A histidine on a helix of H/ACA ribonucleoprotein complex subunit 2, from Oligohymenophorea, lay at the heart of the site addressed by this nanobody. Valines and an isoleucine formed a nonpolar surface beside it, bordered by charged and polar side chains. Nothing here was measured in an experiment: structures and binding effects alike were computed predictions.

Target sequence: MSDTEGVQQETQLYVSPIANPIAPAKLEKKILKLTKKQVKTKNIKRGVKEVVKAIRKGATGVCIMAADISPPDVLSHIPVICESKDIPYAFVKSRMELGTAAETKKPTSVVLLTAPENAKTLKKYNSIHEKVKSINPYF

Starting nanobody: EVQLVESGGGLVQPGRSLTLSCAASGSTSSFSVRGWYRQAPGKQRELVAAIFEDNTFYADSVKGRFTISRDNAKNSIYLQMNSLRPEDTALYYCARLDLDSDLKLYWGQGTQVTVSS

Co-folded model of the target and the binder:
């Protein structure tokens, strides 16, 4: 579906039914920028196995998922896990864009951004954490 | 090593109710997400409801009509389906995602729900 030529609106090409909340465009850009910074500081977990393992071990943070995932699988359970562990989460539109920001060569469906130690980056992280929490209807 | 057995499916008229049950046996982890999926002919399998610890999730299409519940003493989950509609017709699967053992996902064989006038 993501390769279909008949696209009427770019932002609605394909969106998973579980993708709620979807970050507004301005917040999405900030999320992707922070993700790229936190790769360099190693304050990121990438992929379903690493994210779930970190949460099991008590990690906190903000969880970012891709809205264009198909089909439903283990990723469809991430929202309920996050809700149970008080981890705010939101969706960005594209697993390709999330993968680029996370500096992988593969589409990336989920990352967990953890609190960085650098004071300037931490300020940006806290701002995004609060904004993700505010747009999420569970939180 | 985990087996899931669904029951409670059947043929019902629109507007009626059904309760699905799923009993788990074997080496189950207490740190697991349990849920119900459904797959209609020609469609992708979709998550219907999930429960983890004290939190529940519902697909928008079933919110307010379906309720997931659990009985940990019986190692079971249930799906109460009220106000059934023809579009709820599907093969319903119980699923268990073990968060302790490399995200092993267990599936039942499914129970058919058919809503038809």
């Amino acid at each position: 579906m993501s390769d279909t030529e008949g696209v009427q609106q770019e932002t609605q090409l394909y969106v998973s039914p579980i993708a709620n909340p979807i970050a507004p465009a301005k917040l999405e850009k900030k999320i992707l920028k922070l993700t790229k910074k936190q790769v360099k500081t190693k304050n990121i977990k990438r992929g379903v196995k690493e994210v779930v393992k970190a949460i099991r071990k008590g990690a906190t943070g903000v969880c970012i998922m891709a809205a264009d995932i198909s089909p439903p699988d283990v990723l469809s359970h991430i929202p309920v896990i996050c809700e149970s562990k008080d981890i705010p989460y939101a969706f960005v539109k594209s697993r390709m864009e999330l993968g680029t920001a996370a500096e992988t060569k593969k589409p990336t469906s989920v990352v967990l951004l953890t609190a960085p130690e650098n004071a300037k980056t931490l300020k940006k992280y806290n701002s995004i954490h609060e904004k993700v929490k505010s747009i999420n209807p569970y939180f | 090593e985990v087996q899931l057995v669904e029951s409670g499916g059947g043929l019902v008229q629109p507007g009626r109710s059904l309760t699905l049950s799923c009993a788990a046996s074997g080496s189950t982890s207490s740190f697991s997400v349990r849920g119900w999926y459904r797959q209609a002919p020609g469609k992708q399998r979709e998550l219907v409801a999930a429960i983890f610890e004290d939190n529940t999730f519902y697909a928008d299409s079933v919110k307010g009509r379906f309720t997931i519940s659990r009985d940990n003493a019986k190692n079971s989950i249930y799906l109460q389906m009220n106000s059934l509609r023809p579009e709820d017709t599907a093969l319903y699967y119980c699923a268990r995602l073990d968060l302790d053992s490399d995200l092993k996902l267990y599936w039942g064989q499914g129970t058919q729900v058919t809503v038809s006038s």

Numbering runs sequentially along each chain and follows no antibody scheme. In the starting model, the target's His77 was surrounded by binder residues Val33 from the CDR1 loop, Tyr37 from the framework and Leu97 from CDR3. CDR2 covered the target helix from Val80 to Lys85, while CDR3 also reached a second helix bearing target Val48, Lys49, Val52 and Arg56. Each candidate carried one or two replacements in the binder and was compared with the working design, the best found up to that point.

## Candidate 1: Phe52 and Asp100

Changing Phe52 to Met and Asp100 to Ser was predicted to weaken binding greatly. Phe52, in CDR2, had rested against target Val80, Ile81, Ser84 and Lys85, and Asp100, in CDR3, had formed a salt bridge with target Arg56. The candidate could not be placed reliably on the target. Losing the broad ring, the charge pair or both may have been responsible.

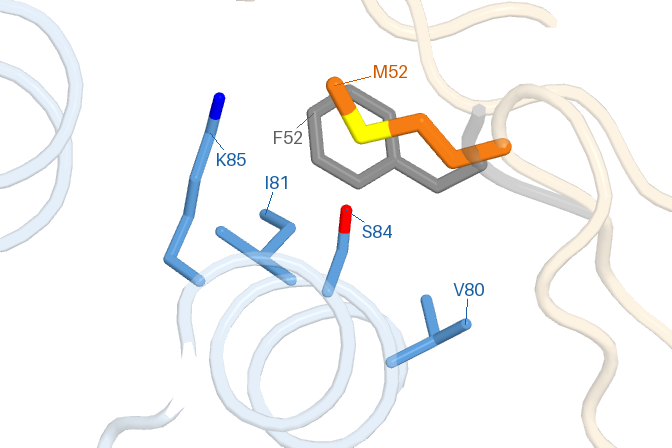
Phe52 to Met, laid onto the earlier pose, with the old side chain gray, the new one orange and target Val80, Ile81, Ser84 and Lys85 blue. These views use one predicted model apiece and draw its polar contacts as dashes; the description keeps to bonds found in a majority of the models.

## Candidate 2: Phe52 and Leu97

With Phe52 to Tyr and Leu97 to Glu, the nanobody was expected to be a weaker binder. No dependable model of the complex emerged. Leu97 had lain against target Val74 and His77, where a carboxylate might pay heavily for shedding water, but the hydroxyl added at position 52 could also have interfered.

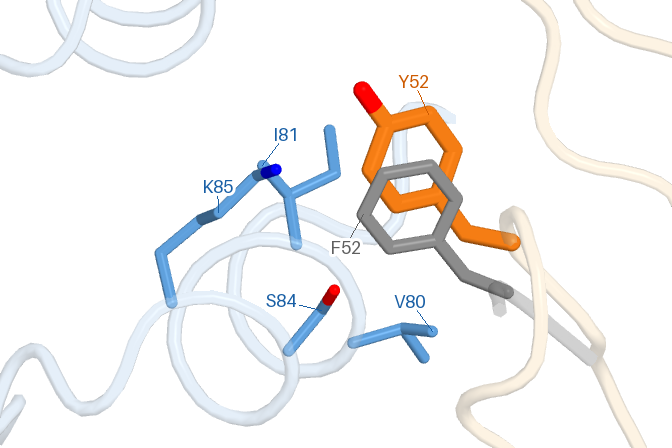
Phe52 to Tyr beside target Val80, Ile81, Ser84 and Lys85.

## Candidate 3: Thr56 and Leu103

Thr56 to Ile, paired with Leu103 to Ile, was predicted to impair binding. Thr56, in CDR2, had only grazed target Val80 and Glu83, whereas Leu103, in CDR3, had sat against target Val48, Lys49 and Val52. The candidate's position on the target was too uncertain for contacts to explain the result.

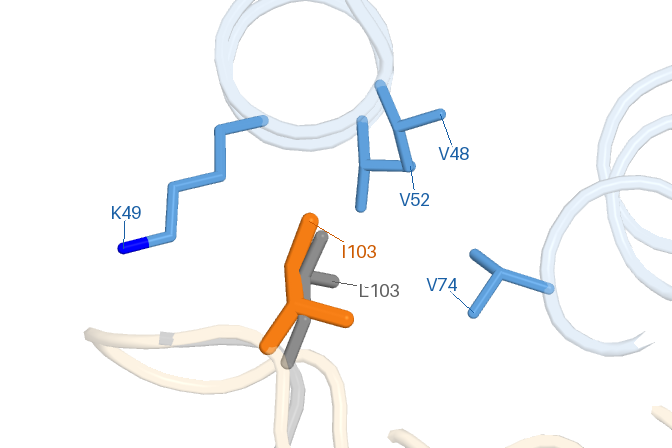
Leu103 to Ile near target Val48, Lys49, Val52 and Val74.

## Candidate 4: Arg34

Arg34 to Glu left predicted binding about the same. Neither side chain at this CDR1 position kept a consistent contact with the target, which probably explains why even a charge reversal was tolerated. The replacement was not kept.

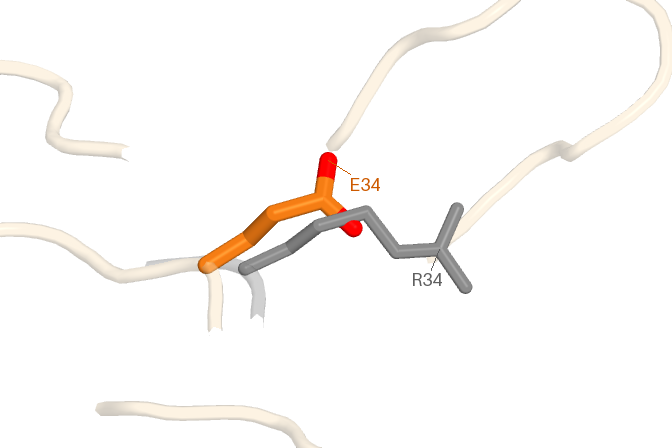
Arg34 to Glu, with no target residue close enough to draw.

## Candidate 5: Val33 and Asn55

Val33 to Ile and Asn55 to Phe were together expected neither to help nor to hurt. Ile33 kept valine's contacts with target His77 and Ile81 and added Val80. In CDR2, Asn55 had touched target Ser84 and hydrogen-bonded to Tyr138; phenylalanine lost that bond but spread across target Val80, Glu83, Ser84 and Tyr138. The extra packing may merely have offset the lost bond, and the starting design stayed in place.

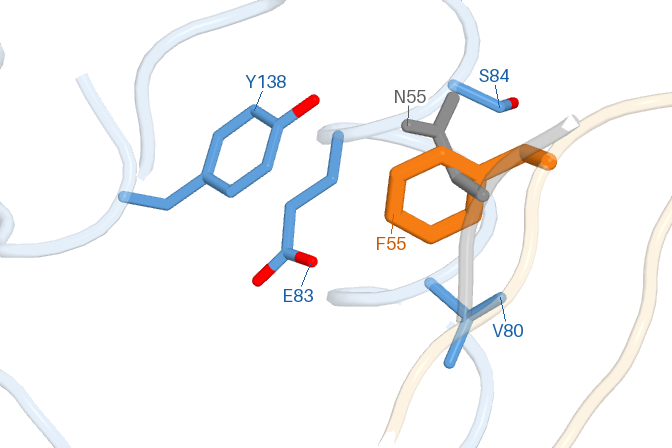
Asn55 to Phe among target Val80, Glu83, Ser84 and Tyr138.

## Candidate 6: Thr56 and Leu97

The combination of Thr56 to Gln and Leu97 to Met was predicted to diminish binding. It gave no trustworthy bound arrangement. Flexible methionine may have fitted target Val74 and His77 less well than leucine, although an effect of replacing Thr56, at the rim of the interface, could not be excluded.

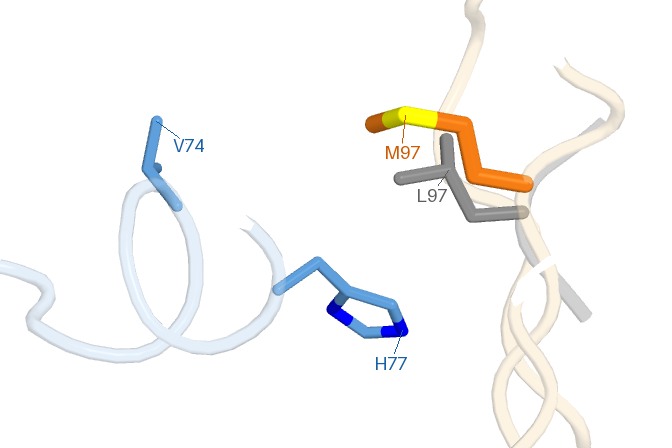
Leu97 to Met next to target Val74 and His77.

## Candidate 7: Asn55 and Leu103

Asn55 to Tyr with Leu103 to Ile was predicted to strengthen binding greatly. Tyr55 covered target Val80, Glu83, Ser84 and Tyr138, as phenylalanine had, but also hydrogen-bonded to Glu83, replacing asparagine's bond to Tyr138. Ile103 kept leucine's partners, and binder Ala50 gained contact with target Val80.

A ring that both packs and donates a hydrogen bond to a carboxylate offered a plausible explanation, though this pair did not separate the two effects. Ile103 had also appeared in candidate 3, a reminder that a setback for a pair does not condemn each member. Both replacements entered the working design.

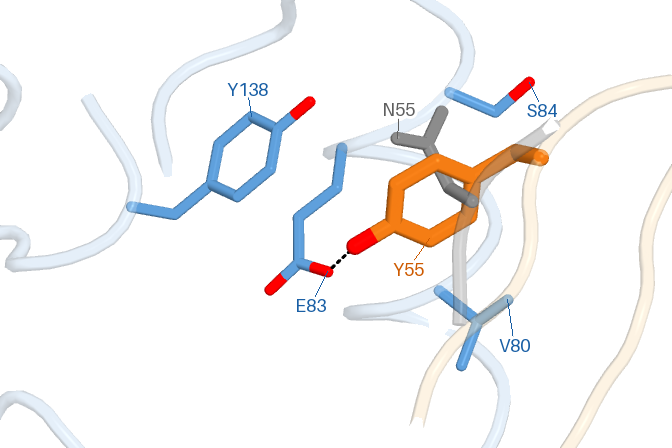
Asn55 to Tyr among target Val80, Glu83, Ser84 and Tyr138.

## Candidate 8: Phe31 and Phe57

After Phe31 to Ile and Phe57 to Lys, the nanobody was expected to be a stronger binder. In CDR2, Phe57 had leaned on target Val80; lysine instead lay along target Glu83 and Tyr138 and formed a salt bridge with Glu83. In CDR1, Ile31 only brushed target Arg56, against which Phe31 had packed.

Among other shifts, the backbone of binder Leu99 gained a hydrogen bond to target Arg56, while binder Tyr55 and Ile103 lost touch with target Tyr138 and Val48, respectively. The new charge pair may have contributed, but so may these adjustments. Both replacements were carried forward.

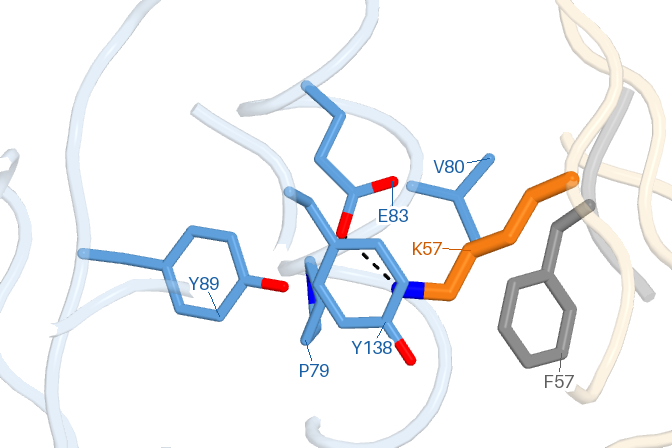
Phe57 to Lys with target Pro79, Val80, Glu83, Tyr89 and Tyr138.

## Candidate 9: Tyr55

On its own, Tyr55 to Arg was predicted to weaken binding. Arginine still reached target Val80, Glu83 and Ser84, but hydrogen-bonded to the backbone of Glu83 and made no salt bridge. Although neighbouring binder residues gained contacts, the flexible chain apparently substituted poorly for tyrosine's ring and hydroxyl. Placing opposite charges close together did not guarantee that they would pair.

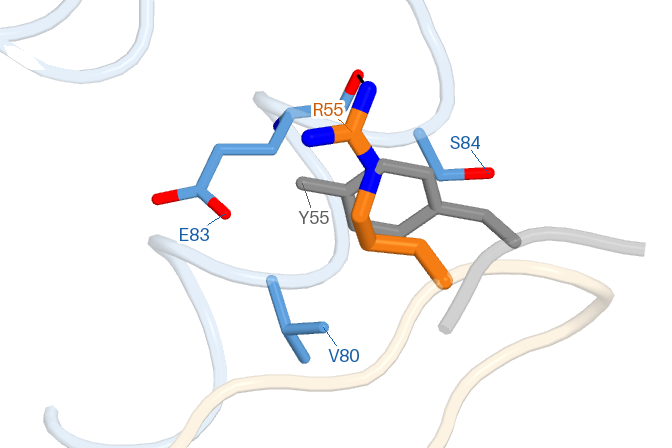
Tyr55 to Arg beside target Val80, Glu83 and Ser84.

## Candidate 10: Glu53 and Leu99

Glu53 to Lys plus Leu99 to Glu was expected to hurt severely. Glu53, in CDR2, had formed a salt bridge with target Lys85, and Leu99, in CDR3, had packed against target Ile81. The new complex could not be modelled with confidence. Repulsion between two lysines and a charge placed against a nonpolar surface were both plausible causes.

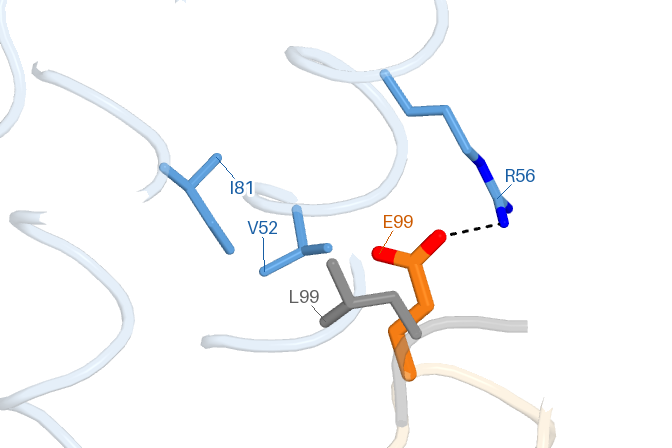
Leu99 to Glu near target Val52, Arg56 and Ile81.

## Candidate 11: Ile31 and Leu99

Changing Ile31 to Ser and Leu99 to Asp was predicted to impair binding sharply. Both new residues engaged target Arg56, serine through a hydrogen bond and aspartate through a salt bridge, and the backbone of binder Ser101 bonded to target Lys49. However, Leu99's contact with target Ile81 and its backbone bond to Arg56 were gone. Polar interactions must compete with water, and these probably could not repay what was lost.

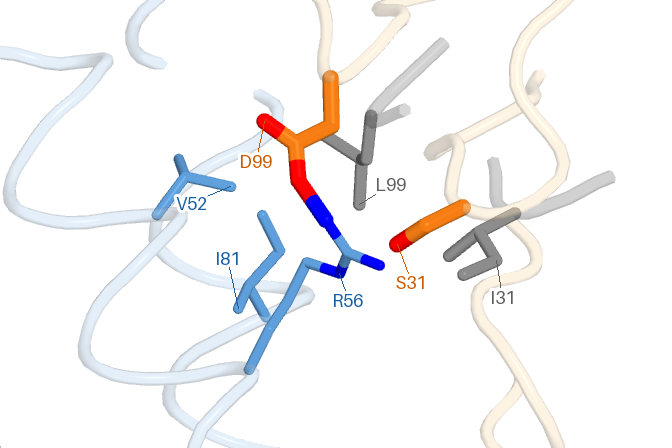
Leu99 to Asp and Ile31 to Ser with target Val52, Arg56 and Ile81.

## Candidate 12: Lys57 and Ser101

The candidate bearing Lys57 to Phe and Ser101 to Pro was expected to be a weaker binder. Phenylalanine gave up the salt bridge and hardly reached target Glu83. In CDR3, proline lost serine's faint contact with target Lys49, and binder Leu99 lost its backbone bond to target Arg56, perhaps because proline constrained the loop. Either replacement could have been costly.

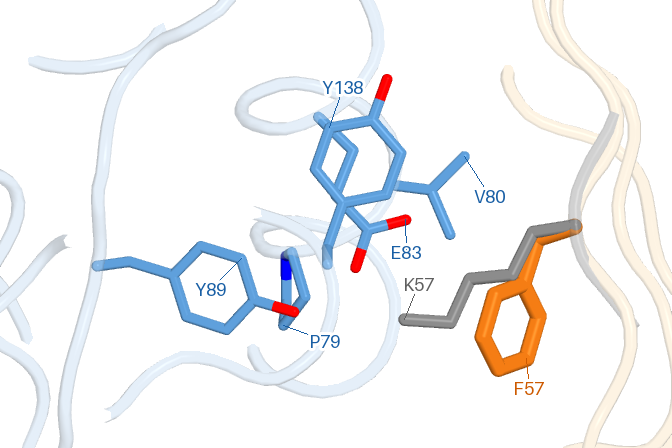
Lys57 to Phe with target Pro79, Val80, Glu83, Tyr89 and Tyr138.

## Candidate 13: Ile31 and Tyr55

Together, Ile31 to Leu and Tyr55 to Trp were predicted to diminish binding. Leu31 made fuller contact with target Arg56. Trp55 lay against target Glu83, Ser84 and Tyr138, but lacked tyrosine's contact with Val80 and its hydrogen bond to Glu83. The bulkier ring may have been unable to satisfy both, though its effect was not isolated.

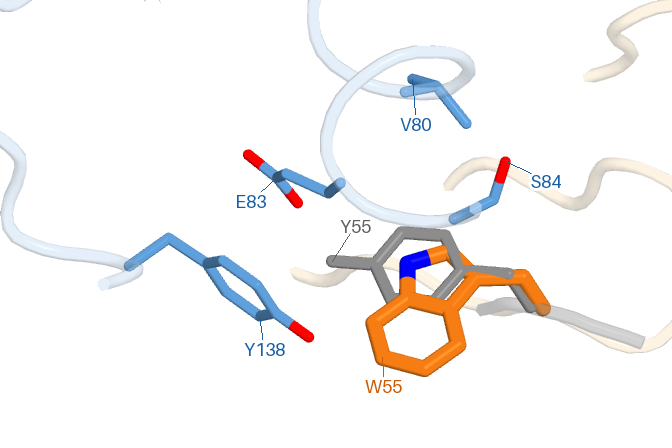
Tyr55 to Trp, with the old binder laid onto the new pose, beside target Val80, Glu83, Ser84 and Tyr138.

## Candidate 14: Thr28

Predicted binding was essentially unchanged by Thr28 to Leu. This CDR1 position had no lasting contact with the target before or after, so the added nonpolar surface presumably had nothing to cover. Binder Leu97 lost contact with target Val74 at no evident cost, and the replacement was set aside.

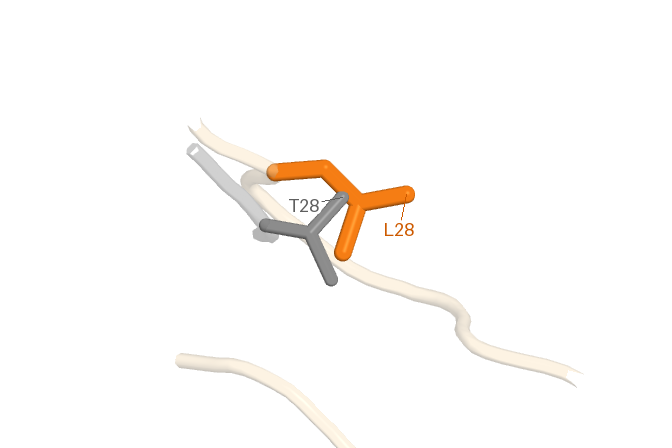
Thr28 to Leu, with no target residue near enough to show.

## Candidate 15: Leu105

Leu105 to Trp was expected to make little difference to binding. This CDR3 leucine had touched target Asp73, Val74 and His77, while tryptophan touched only His77. Binder Arg45 gained a salt bridge with target Asp73, but binder Val33 and Tyr55 lost contact with target Val80. These and other shifts seemed to cancel, and leucine was retained.

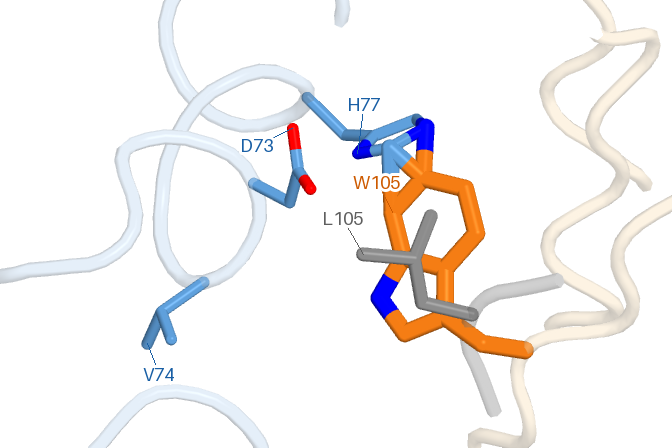
Leu105 to Trp near target Asp73, Val74 and His77.

## Candidate 16: Leu97

The single replacement Leu97 to Trp was predicted to improve binding. Leucine had packed against target Val74 and His77; tryptophan concentrated on His77, both packing against it and hydrogen-bonding to it. Binder Tyr37 gave up its own contacts with that histidine, binder Leu105 lost target Val74, and binder Ile103 regained target Val48.

An indole offers a flat face and an NH donor in one side chain, which probably suited a partner that is itself both aromatic and polar. Trp97 joined the working design.

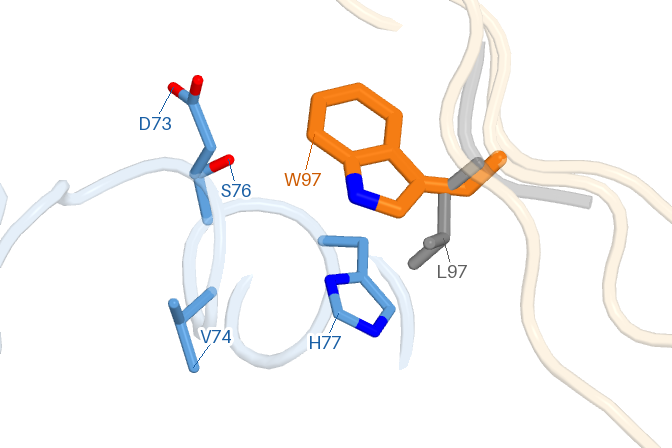
Leu97 to Trp with target Asp73, Val74, Ser76 and His77.

## Candidate 17: Tyr55

Tyr55 to Ser was expected to hurt binding. Serine touched only target Ser84, losing the packing against Val80 and Glu83 and the hydrogen bond to Glu83. Binder Lys57 also stopped packing against that glutamate, and gains nearby did not compensate. A hydroxyl seemed to be of little use here without a ring to carry it to its partner.

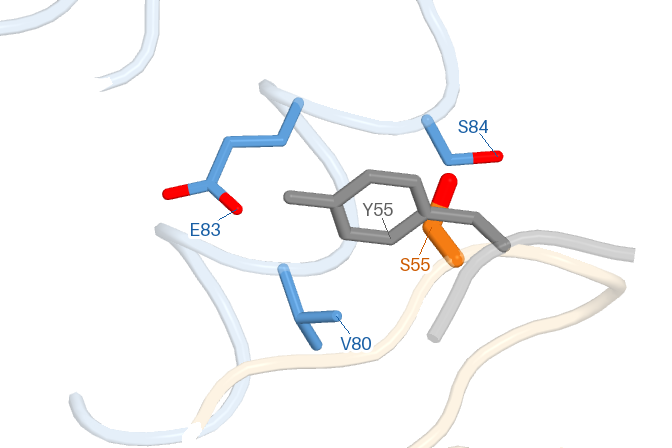
Tyr55 to Ser beside target Val80, Glu83 and Ser84.

## Candidate 18: Lys57

Lys57 to Met was predicted to weaken binding greatly. Methionine lay against target Pro79, Val80 and Glu83 but could form no salt bridge, and binder Tyr55 lost contact with target Val80. Because methionine is similarly long and flexible but uncharged, this was the clearest sign that lysine's charge mattered.

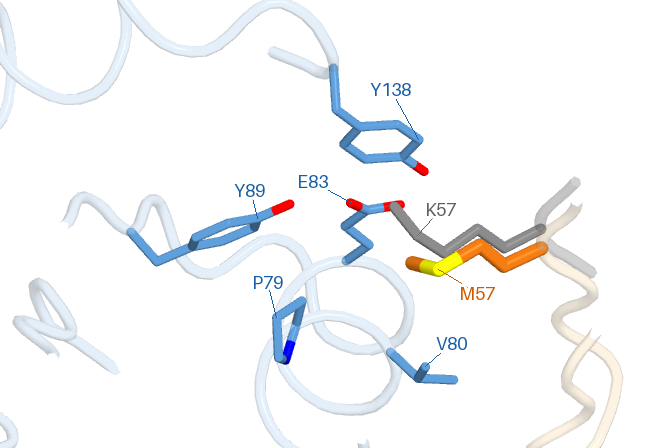
Lys57 to Met with target Pro79, Val80, Glu83, Tyr89 and Tyr138.

## The resulting design

Candidate 16 was the best overall and was expected to be a far stronger binder than the starting nanobody. It carried Phe31 to Ile, Asn55 to Tyr, Phe57 to Lys, Leu97 to Trp and Leu103 to Ile.

Final sequence: EVQLVESGGGLVQPGRSLTLSCAASGSTSSISVRGWYRQAPGKQRELVAAIFEDYTKYADSVKGRFTISRDNAKNSIYLQMNSLRPEDTALYYCARWDLDSDIKLYWGQGTQVTVSS

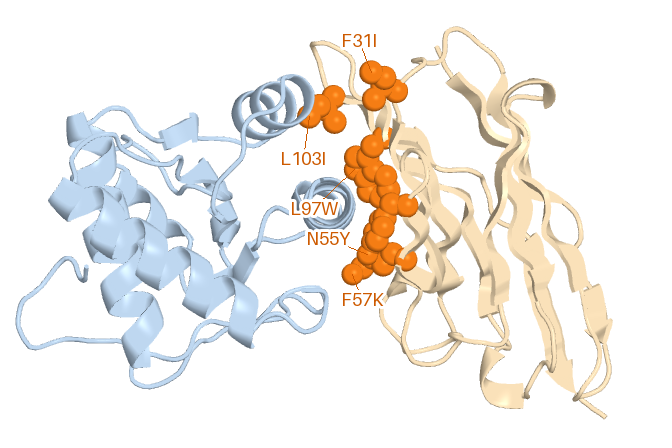
The whole final complex, with the target pale blue, the binder pale orange and the side chains that differ from the start as orange spheres.

## What the target wanted

The predictions favored side chains that combined packing with a well-placed polar group. The best supported were tryptophan at binder position 97, facing target His77, and tyrosine at 55 and lysine at 57, which shared target Glu83 through a hydrogen bond and a salt bridge.

Around them, binder Val33, Ala50, Phe52 and Leu99 gave nonpolar cover to the patch formed by target Val80 and Ile81, and binder Ile103 covered target Val48 and Val52. At the edges, binder Glu53 and Asp102 paired with target Lys85 and Lys49, respectively. These roles were less directly tested, and the individual worth of Ile31 and Ile103 remained unknown.

The predictions argued against removing the charge at binder position 57 or exchanging Tyr55 for a small or flexible residue. Paired replacements also cautioned against acids at 97 or 99, reversing the charge at 53, and disturbing Phe52 or Thr56. Replacements at 28 and 34, which made no steady contact, offered nothing, and new polar bonds were no assurance of better predicted binding when nonpolar packing was given up to make them.